The target was a HIT domain-containing protein.

Target sequence: MDKSCVYEDKYFKVISPEFPLNCKDDGGHLILIKKVKVTDRSDLTYQEAIDFMRISMIVGKAMYEVLGVERMNYEDLGNWGIDDPGGAKMHLHFMGRAKEQTHQIRGQHIFLYPKGHKIYQGHLKPLSEDQLRILRERITEIQQEPKYQKMAELAEL

Starting minibinder sequence: MKYDLSEEDIDDLKFVARHMGVDLTRDEAIEIGAEAAEENGVDPGELTPNQLADAIREYLAEN

Computed backbone of the complex, before any changes:
């Protein structure tokens, strides 16, 4: 498993971006990526849709528990990729919202400067190696809960 | 001077304000940004969105 990866199965992986949109001290940033690209979530098979939701629930719970965030923001966006060859591709951002903010504004929806802003050039720190290790451990444990085992079975994992 | 806002600094401040539902004039942005930079001891371009939001709230409370 890649050093930046915290979860992987046959449909998806979840990674920690080197240049996050939400720094570790504000609650961190993970991205759920589909291995075989699709444009929109409406293009998922129902097995993939079940797994997409399953992963989002597991990872969100892990981030709440490990990072101590006050809220999770699940952001299915893609606007920065509209002009890419083939258009934007579906992915899900997990943006934790810590009680104490360094860059984000508490009580407001996630703040993002426009694409290319200097802040995204190394000023926002990604989750640490220790945080990723603990997240991997907790994600593995949460997968064993009966609800998530059942969802995995339905998704044909 | 460390309190001179670049056009980018002004744009960033106005962008944060709009995120908060507030439309600032150019002159308001300059005043807020210069005061925030002084208060936090940094150049205007180093102010975080959180610091800008705090400064905007303080300005509105006084005006």
């Amino acid at each position: 498993m890649d050093k930046s990866c915290v979860y992987e199965d046959k449909y998806f992986k979840v990674i920690s971006p080197e240049f996050p949109l939400n720094c570790k001290d504000d609650g961190g940033h993970l991205i759920l990526i589909k291995k075989v690209k699709v444009t929109d979530r409406s293009d998922l098979t129902y097995q993939e849709a079940i797994d997409f939701m399953r992963i989002s629930m597991i990872v969100g719970k892990a981030m709440y528990e490990v990072l101590g965030v006050e809220r999770m923001n699940y952001e299915d966006l893609g606007n920065w990729g509209i002009d890419d060859p083939g258009g934007a591709k579906m992915h899900l951002h997990f943006m934790g919202r810590a009680k104490e903010q360094t860059h984000q504004i508490r009580g407001q929806h996630i703040f993002l400067y426009p694409k290319g802003h200097k802040i995204y050039q190394g000023h926002l720190k990604p989750l640490s190696e220790d945080q990723l290790r603990i997240l991997r451990e907790r994600i593995t444990e949460i997968q064993q809960e009966p609800k998530y085992q059942k969802m995995a079975e339905l998704a044909e994992l | 001077m460390k309190y001179d806002l670049s056009e980018e600094d002004i744009d960033d401040l106005k962008f944060v304000a709009r995120h908060m539902g507030v439309d600032l004039t150019r002159d308001e942005a300059i005043e807020i940004g210069a005061e925030a930079a002084e208060e936090n001891g940094v150049d205007p371009g180093e102010l975080t969105p959180n610091q800008l939001a705090d400064a905007i709230r303080e300005y509105l409370a006084e005006n």

All structures and effects described here were computed from models of the binding interface, and none was measured.

The starting design served as the initial reference. The first variant carried P49R, in helix 3 of the binder, where the proline lay against target residues H103, F111 and Y113. The mutation was predicted to weaken binding and was not kept. The arginine could not be placed reliably, but a long, charged side chain probably suited this aromatic site less well than a compact, nonpolar ring.

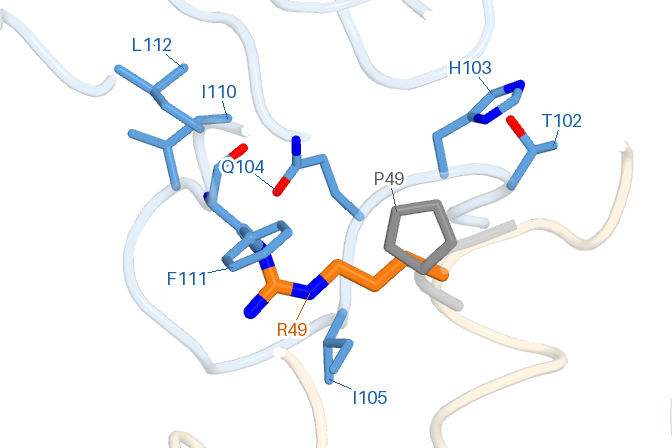
P49R with target residues including H103 and F111, showing the old side chain in gray, the new one in orange and the target's residues in blue. These views use one predicted model apiece and draw its polar contacts as dashes; the text counts only contacts that most of the models share.

In helix 1, H19N replaced a histidine that touched the target's Q108, H109 and F111 and hydrogen-bonded to the H109 backbone. Predicted binding was essentially unchanged, and the reference stood. The asparagine retained only the contact with F111, which suggested that the histidine's other interactions had contributed little net benefit.

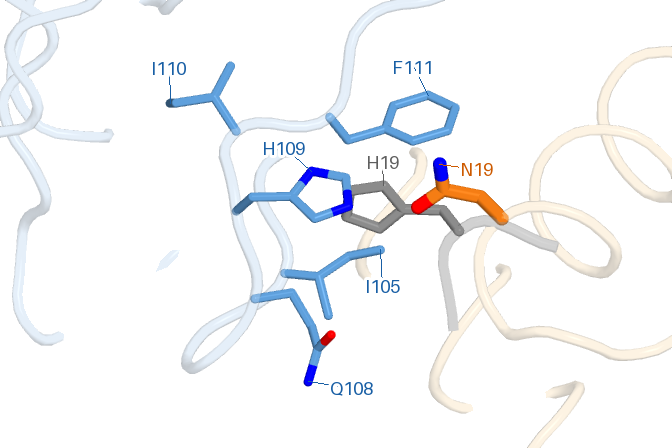
H19N beside target residues Q108, H109 and F111.

The same histidine, with its hydrogen bond to the target's H109 backbone, was next exchanged in H19Y. This variant was predicted to strengthen binding and became the reference. Tyrosine preserved the histidine's contacts, including the hydrogen bond, and also reached target I105. Its larger ring plausibly covered more nonpolar surface while still offering a polar group to the backbone.

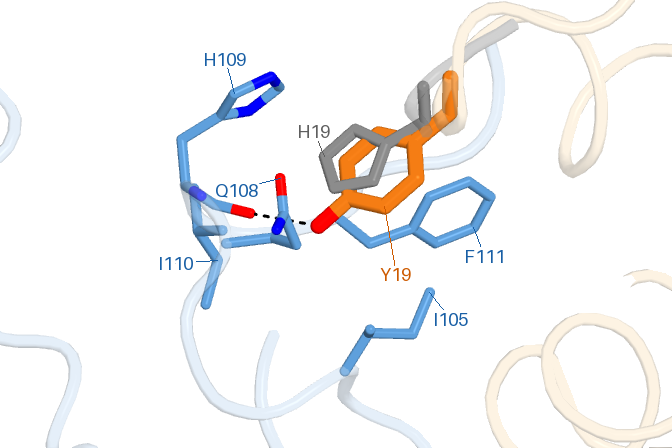
H19Y with target residues I105, Q108, H109 and F111.

F15Y+N50K altered helices 1 and 3 together. The binder's F15 had rested against target F111, Y113 and P114, while its N50 touched T102 and H103 and formed hydrogen bonds to the backbones of H103 and Q104. The pair was predicted to strengthen binding greatly, and both mutations were carried forward.

Y15 kept the phenylalanine's contacts and added target L112, hydrogen-bonding to its backbone, presumably through the new hydroxyl. K50 lost the bond to Q104 but retained the main-chain bond with H103 and extended to Q101. The binder's P49 also gained a contact with target I119. Either mutation, or both, could have produced the improvement.

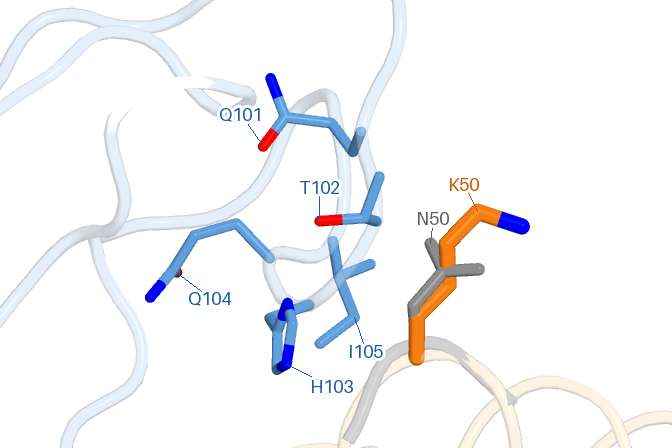
N50K alongside the target segment from Q101 to I105.

M20L changed a helix 1 methionine that had no persistent contact with the target. Stronger binding was predicted, and the leucine entered the reference. It did not engage the target either, so the contacts offered no explanation. Leucine may have improved the binder's internal packing next to Y19.

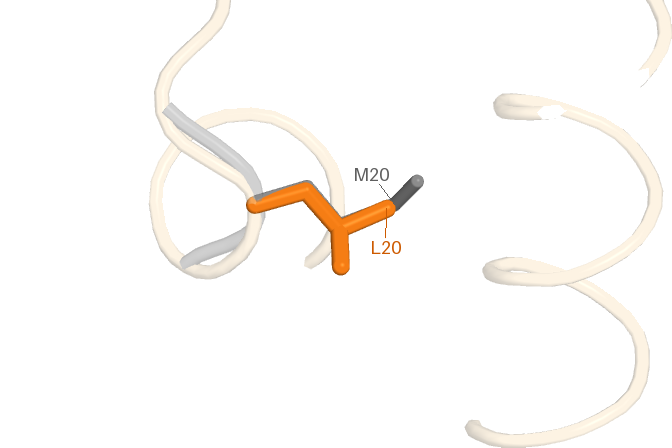
M20L, with no target residue near enough to be drawn.

K50R+R57F combined two mutations in helix 3. The lysine had lain along target Q101, T102 and H103, whereas the binder's R57 only grazed I105 and Q108. Together they were predicted to weaken binding, and neither was retained. R50 kept the contacts with T102 and H103 and hydrogen-bonded to the Q101 backbone, while F57 made no lasting contact. The bulkier guanidinium group or an unpartnered aromatic ring might have been responsible, but the variant could not distinguish them.

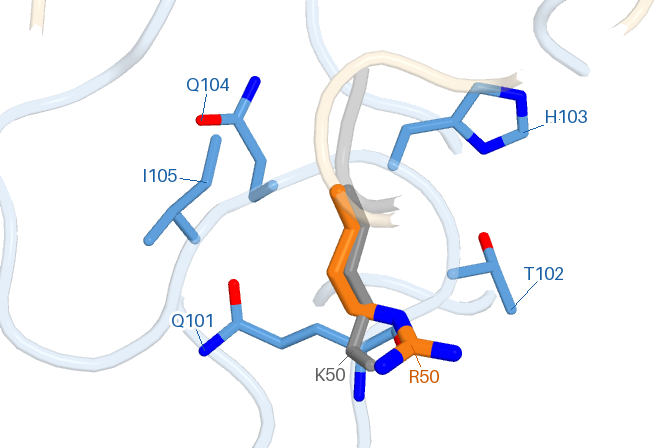
K50R with target residues Q101, T102 and H103.

G45E placed a glutamate in the binder loop preceding helix 3, where the glycine had stood clear of the target. It had no appreciable effect on predicted binding and was set aside. The glutamate brushed target K118, but although the charges were complementary, such a glancing, probably solvent-exposed encounter seemed to be worth little.

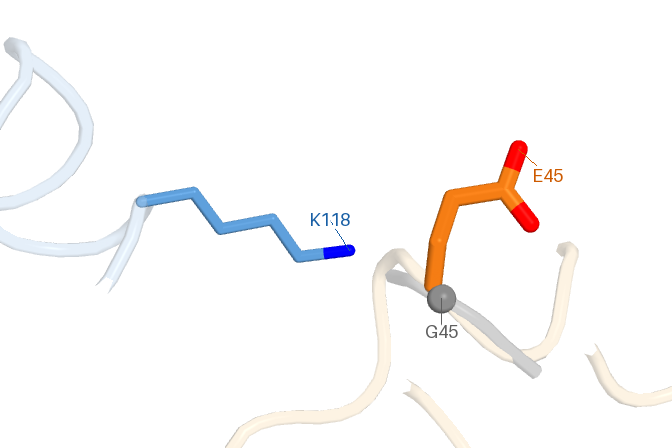
G45E and target residue K118.

In the loop after helix 1, D23N removed the charge of an aspartate that lay outside the interface. The prediction remained about the same, so the aspartate stayed. Asparagine likewise found no partner on the target, consistent with this charge having little role in recognition.

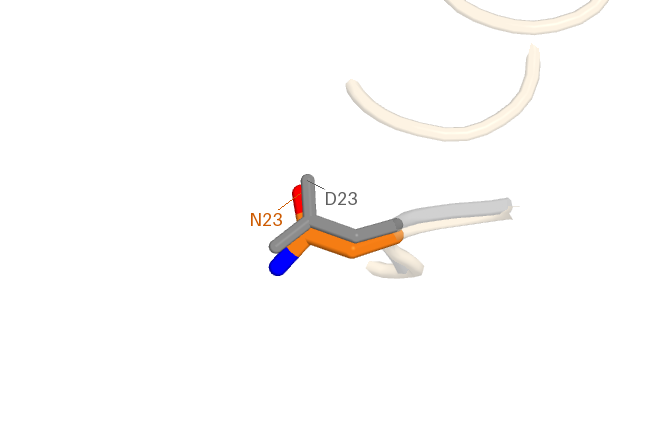
D23N, with no target residue within drawing range.

E58K reversed the charge of a helix 3 residue with no regular target contact. Binding was predicted to be much as before, and the reference was unchanged. The lysine also stayed off the target, where water could presumably accommodate either charge.

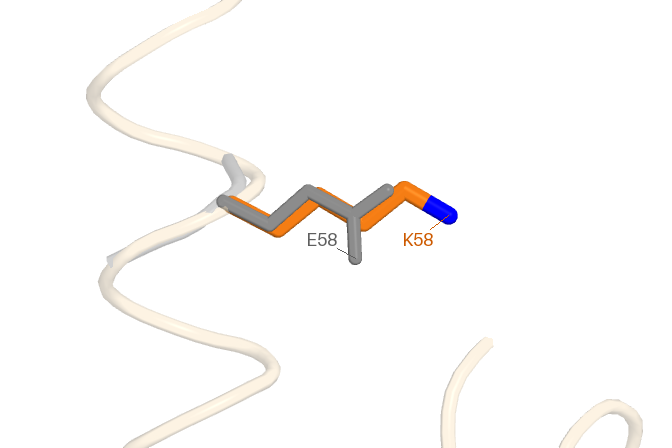
E58K, shown without target residues because none lay close enough.

Another charge reversal, E31K, involved a helix 2 glutamate that did not engage the target. It was predicted neither to strengthen nor to weaken binding noticeably and was not adopted. K31 formed no stable contact and was probably too remote for its charge to matter.

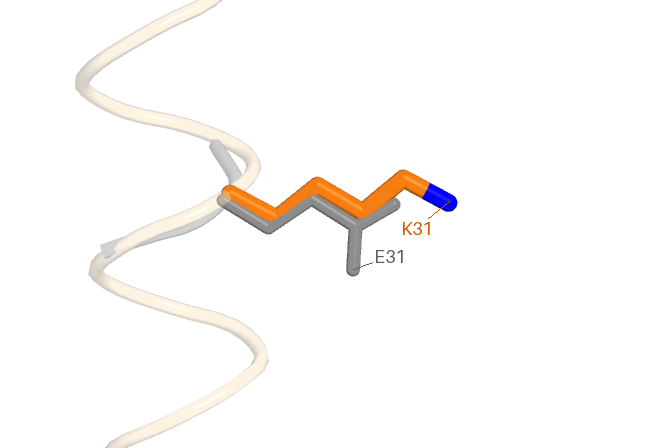
E31K, with no target residue in its immediate surroundings.

P49F returned to the binder's proline, which in the reference nestled among target H103, F111, Y113 and I119. The prediction was for much weaker binding, and proline was retained. No dependable placement emerged for the phenylalanine. Since both a charged and an aromatic replacement had fared poorly, the site probably lacked room for a large side chain. Proline's rigidity may also have helped to set the start of helix 3.

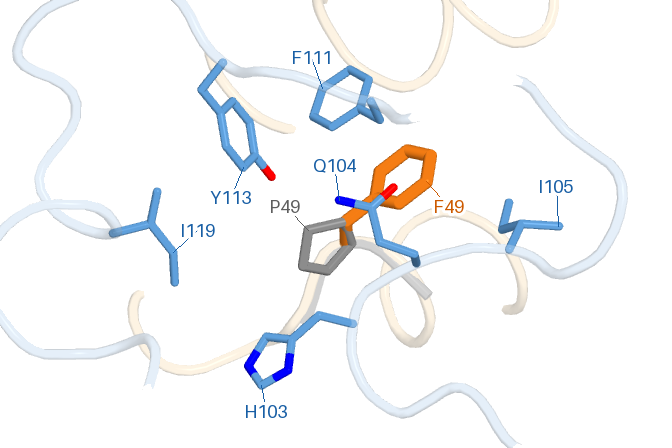
P49F among target residues H103, F111, Y113 and I119.

A34Q lengthened a helix 2 side chain that had no sustained contact with the target. Predicted binding hardly moved, and the mutation was dropped. The glutamine remained outside the interface, apparently tolerated but with nothing to add.

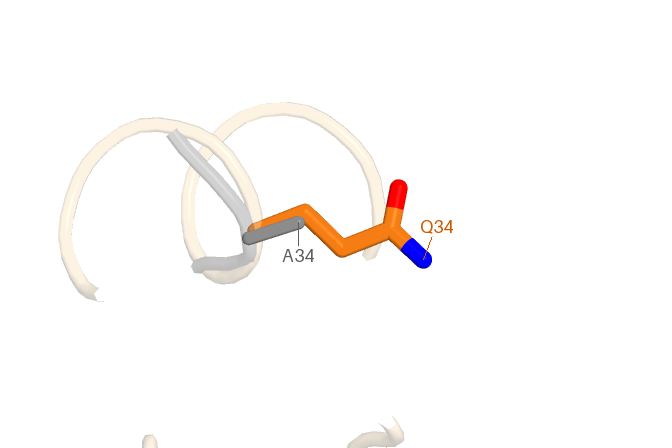
A34Q, with no target residue close enough to appear.

Y15R+E39L replaced the helix 1 tyrosine, which spanned target F111 to P114 and hydrogen-bonded to the L112 backbone, along with a helix 2 glutamate away from the interface. This combination was predicted to weaken binding severely and was discarded. R15 still touched F111, Y113 and P114 but lost L112 and the hydrogen bond, and the binder's V16 lost its contact with target Y113. L39 did not reach the target. Removal of the aromatic ring and its hydroxyl was the likelier cause, although an effect of E39L could not be excluded.

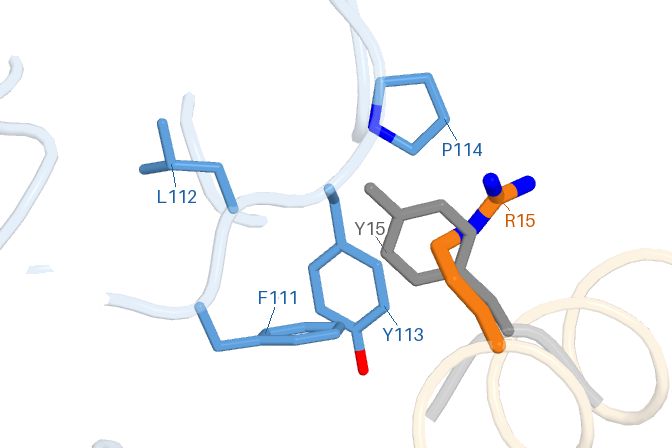
Y15R with target residues F111, L112, Y113 and P114.

A53S added a hydroxyl to the helix 3 alanine that sat against target I105. Weaker binding was predicted, so the alanine remained. Serine still touched I105, suggesting that the cost lay in pressing a polar group against a hydrocarbon side chain with no compensating hydrogen bond to the target. Serine's lower helix propensity may have contributed.

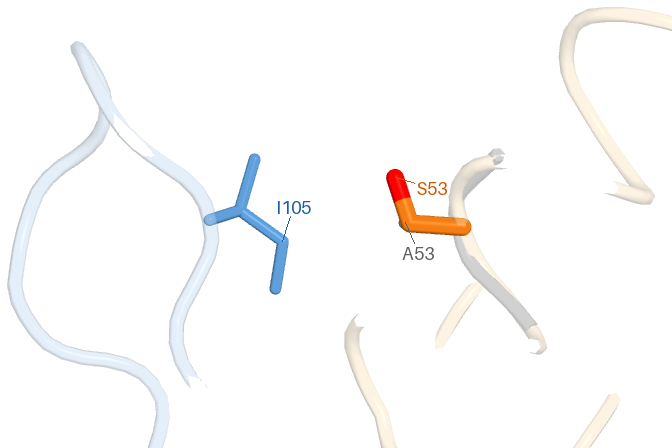
A53S next to target residue I105.

In helix 1, D12H replaced an aspartate that contacted target Y113 and H117 and hydrogen-bonded to the latter. It was predicted to weaken binding sharply and was not carried forward. The histidine's position was too uncertain for contacts to be assigned. A small carboxylate is a good acceptor for a histidine's hydrogen bond, and a bulkier, largely neutral ring probably could not reproduce that pairing with H117.

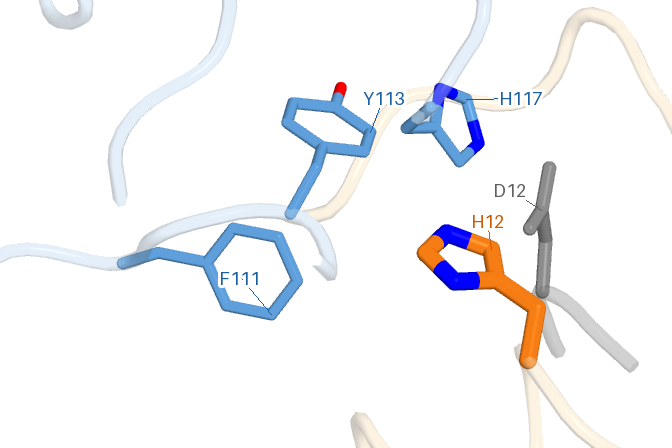
D12H near target residues F111, Y113 and H117.

K50V shortened the binder side chain at the position that ran along target Q101, T102 and H103 and shared a main-chain hydrogen bond with H103. Predicted binding weakened substantially, and lysine was kept. Valine touched T102 and H103, but the Q101 contact and the hydrogen bond disappeared, as did the contact between the binder's P49 and target I119. Asparagine, lysine and arginine had all supported that bond, so valine's branching close to the main chain may have prevented the two backbones from meeting.

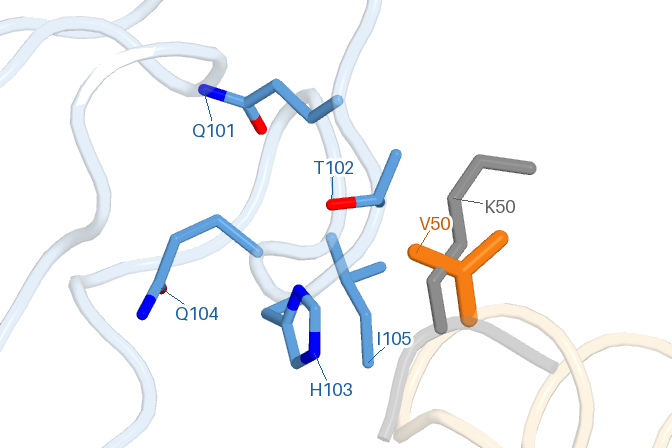
K50V beside target residues Q101, T102 and H103.

R57T exchanged the helix 3 arginine that skimmed target I105 and Q108. The variant was predicted to bind about as well as the reference, which it did not replace. Threonine made no consistent contact, implying that the arginine's marginal interactions were dispensable. Their loss was therefore unlikely to explain the decline with K50R+R57F, though a penalty specific to phenylalanine remained possible.

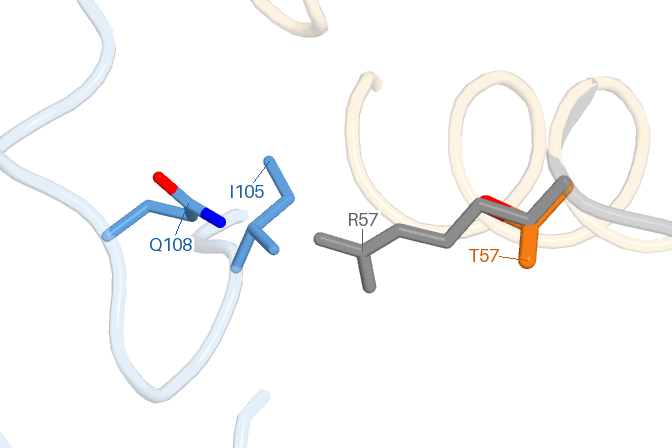
R57T with target residues I105 and Q108.

I10A+Y19Q changed two residues of helix 1. The isoleucine had no enduring target contact, while the tyrosine touched target I105, Q108, H109 and F111 and hydrogen-bonded to the H109 backbone. The pair was predicted to weaken binding markedly, and neither mutation was kept. A10 stayed off the target, and Q19 retained only F111, as asparagine had earlier. An amide had cost little relative to histidine, but here it displaced the more favorable tyrosine, which probably explained part of the decline. I10A may also have loosened the binder's own packing.

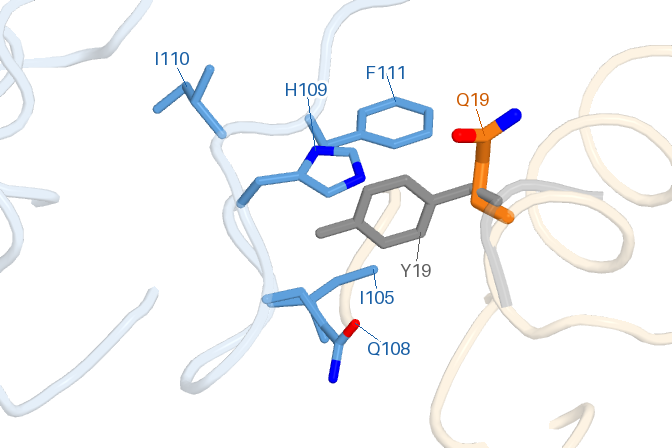
Y19Q with target residues I105, Q108, H109 and F111.

The best design overall carried F15Y+H19Y+M20L+N50K. Its interface was modelled with confidence, and it was predicted to bind far more strongly than the starting design.

Final sequence: MKYDLSEEDIDDLKYVARYLGVDLTRDEAIEIGAEAAEENGVDPGELTPKQLADAIREYLAEN

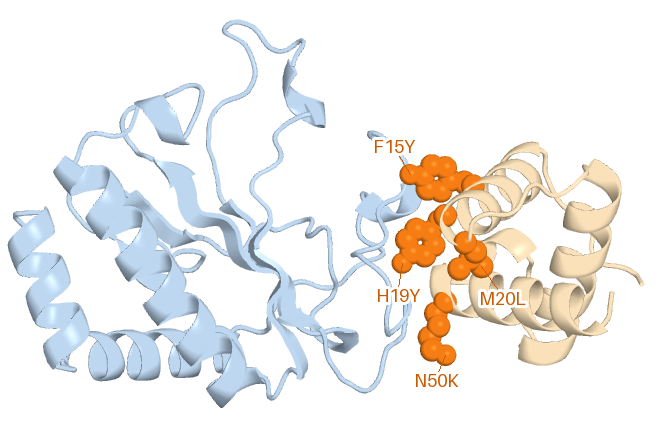
The final complex, with the target in pale blue, the binder in pale orange and the side chains that differ from the start as orange spheres.

Taken together, the predictions favored a binder that covered the target's nonpolar surface around I105, F111 and Y113 while hydrogen-bonding to the adjacent loop backbone. In binder helix 1, this meant tyrosines at 15 and 19, bonded to target L112 and H109 respectively, and aspartate at 12 to pair with target H117. Leucine was preferred to methionine at 20, apparently indirectly. The binder's V16, T48 and E8 also met the target, at F111 and Y113, T102 and H103, and K118 respectively, but were never varied. In helix 3, the predictions favored a compact proline at 49, a long, unbranched lysine at 50 that preserved the main-chain bond to target H103, and a small, nonpolar alanine at 53 against target I105.

They disfavored large side chains at binder position 49, histidine at 12, valine at 50 and serine at 53 and, judging from paired mutations, loss of either tyrosine. The single mutations tried at peripheral positions 23, 31, 34, 45, 57 and 58 made little predicted difference.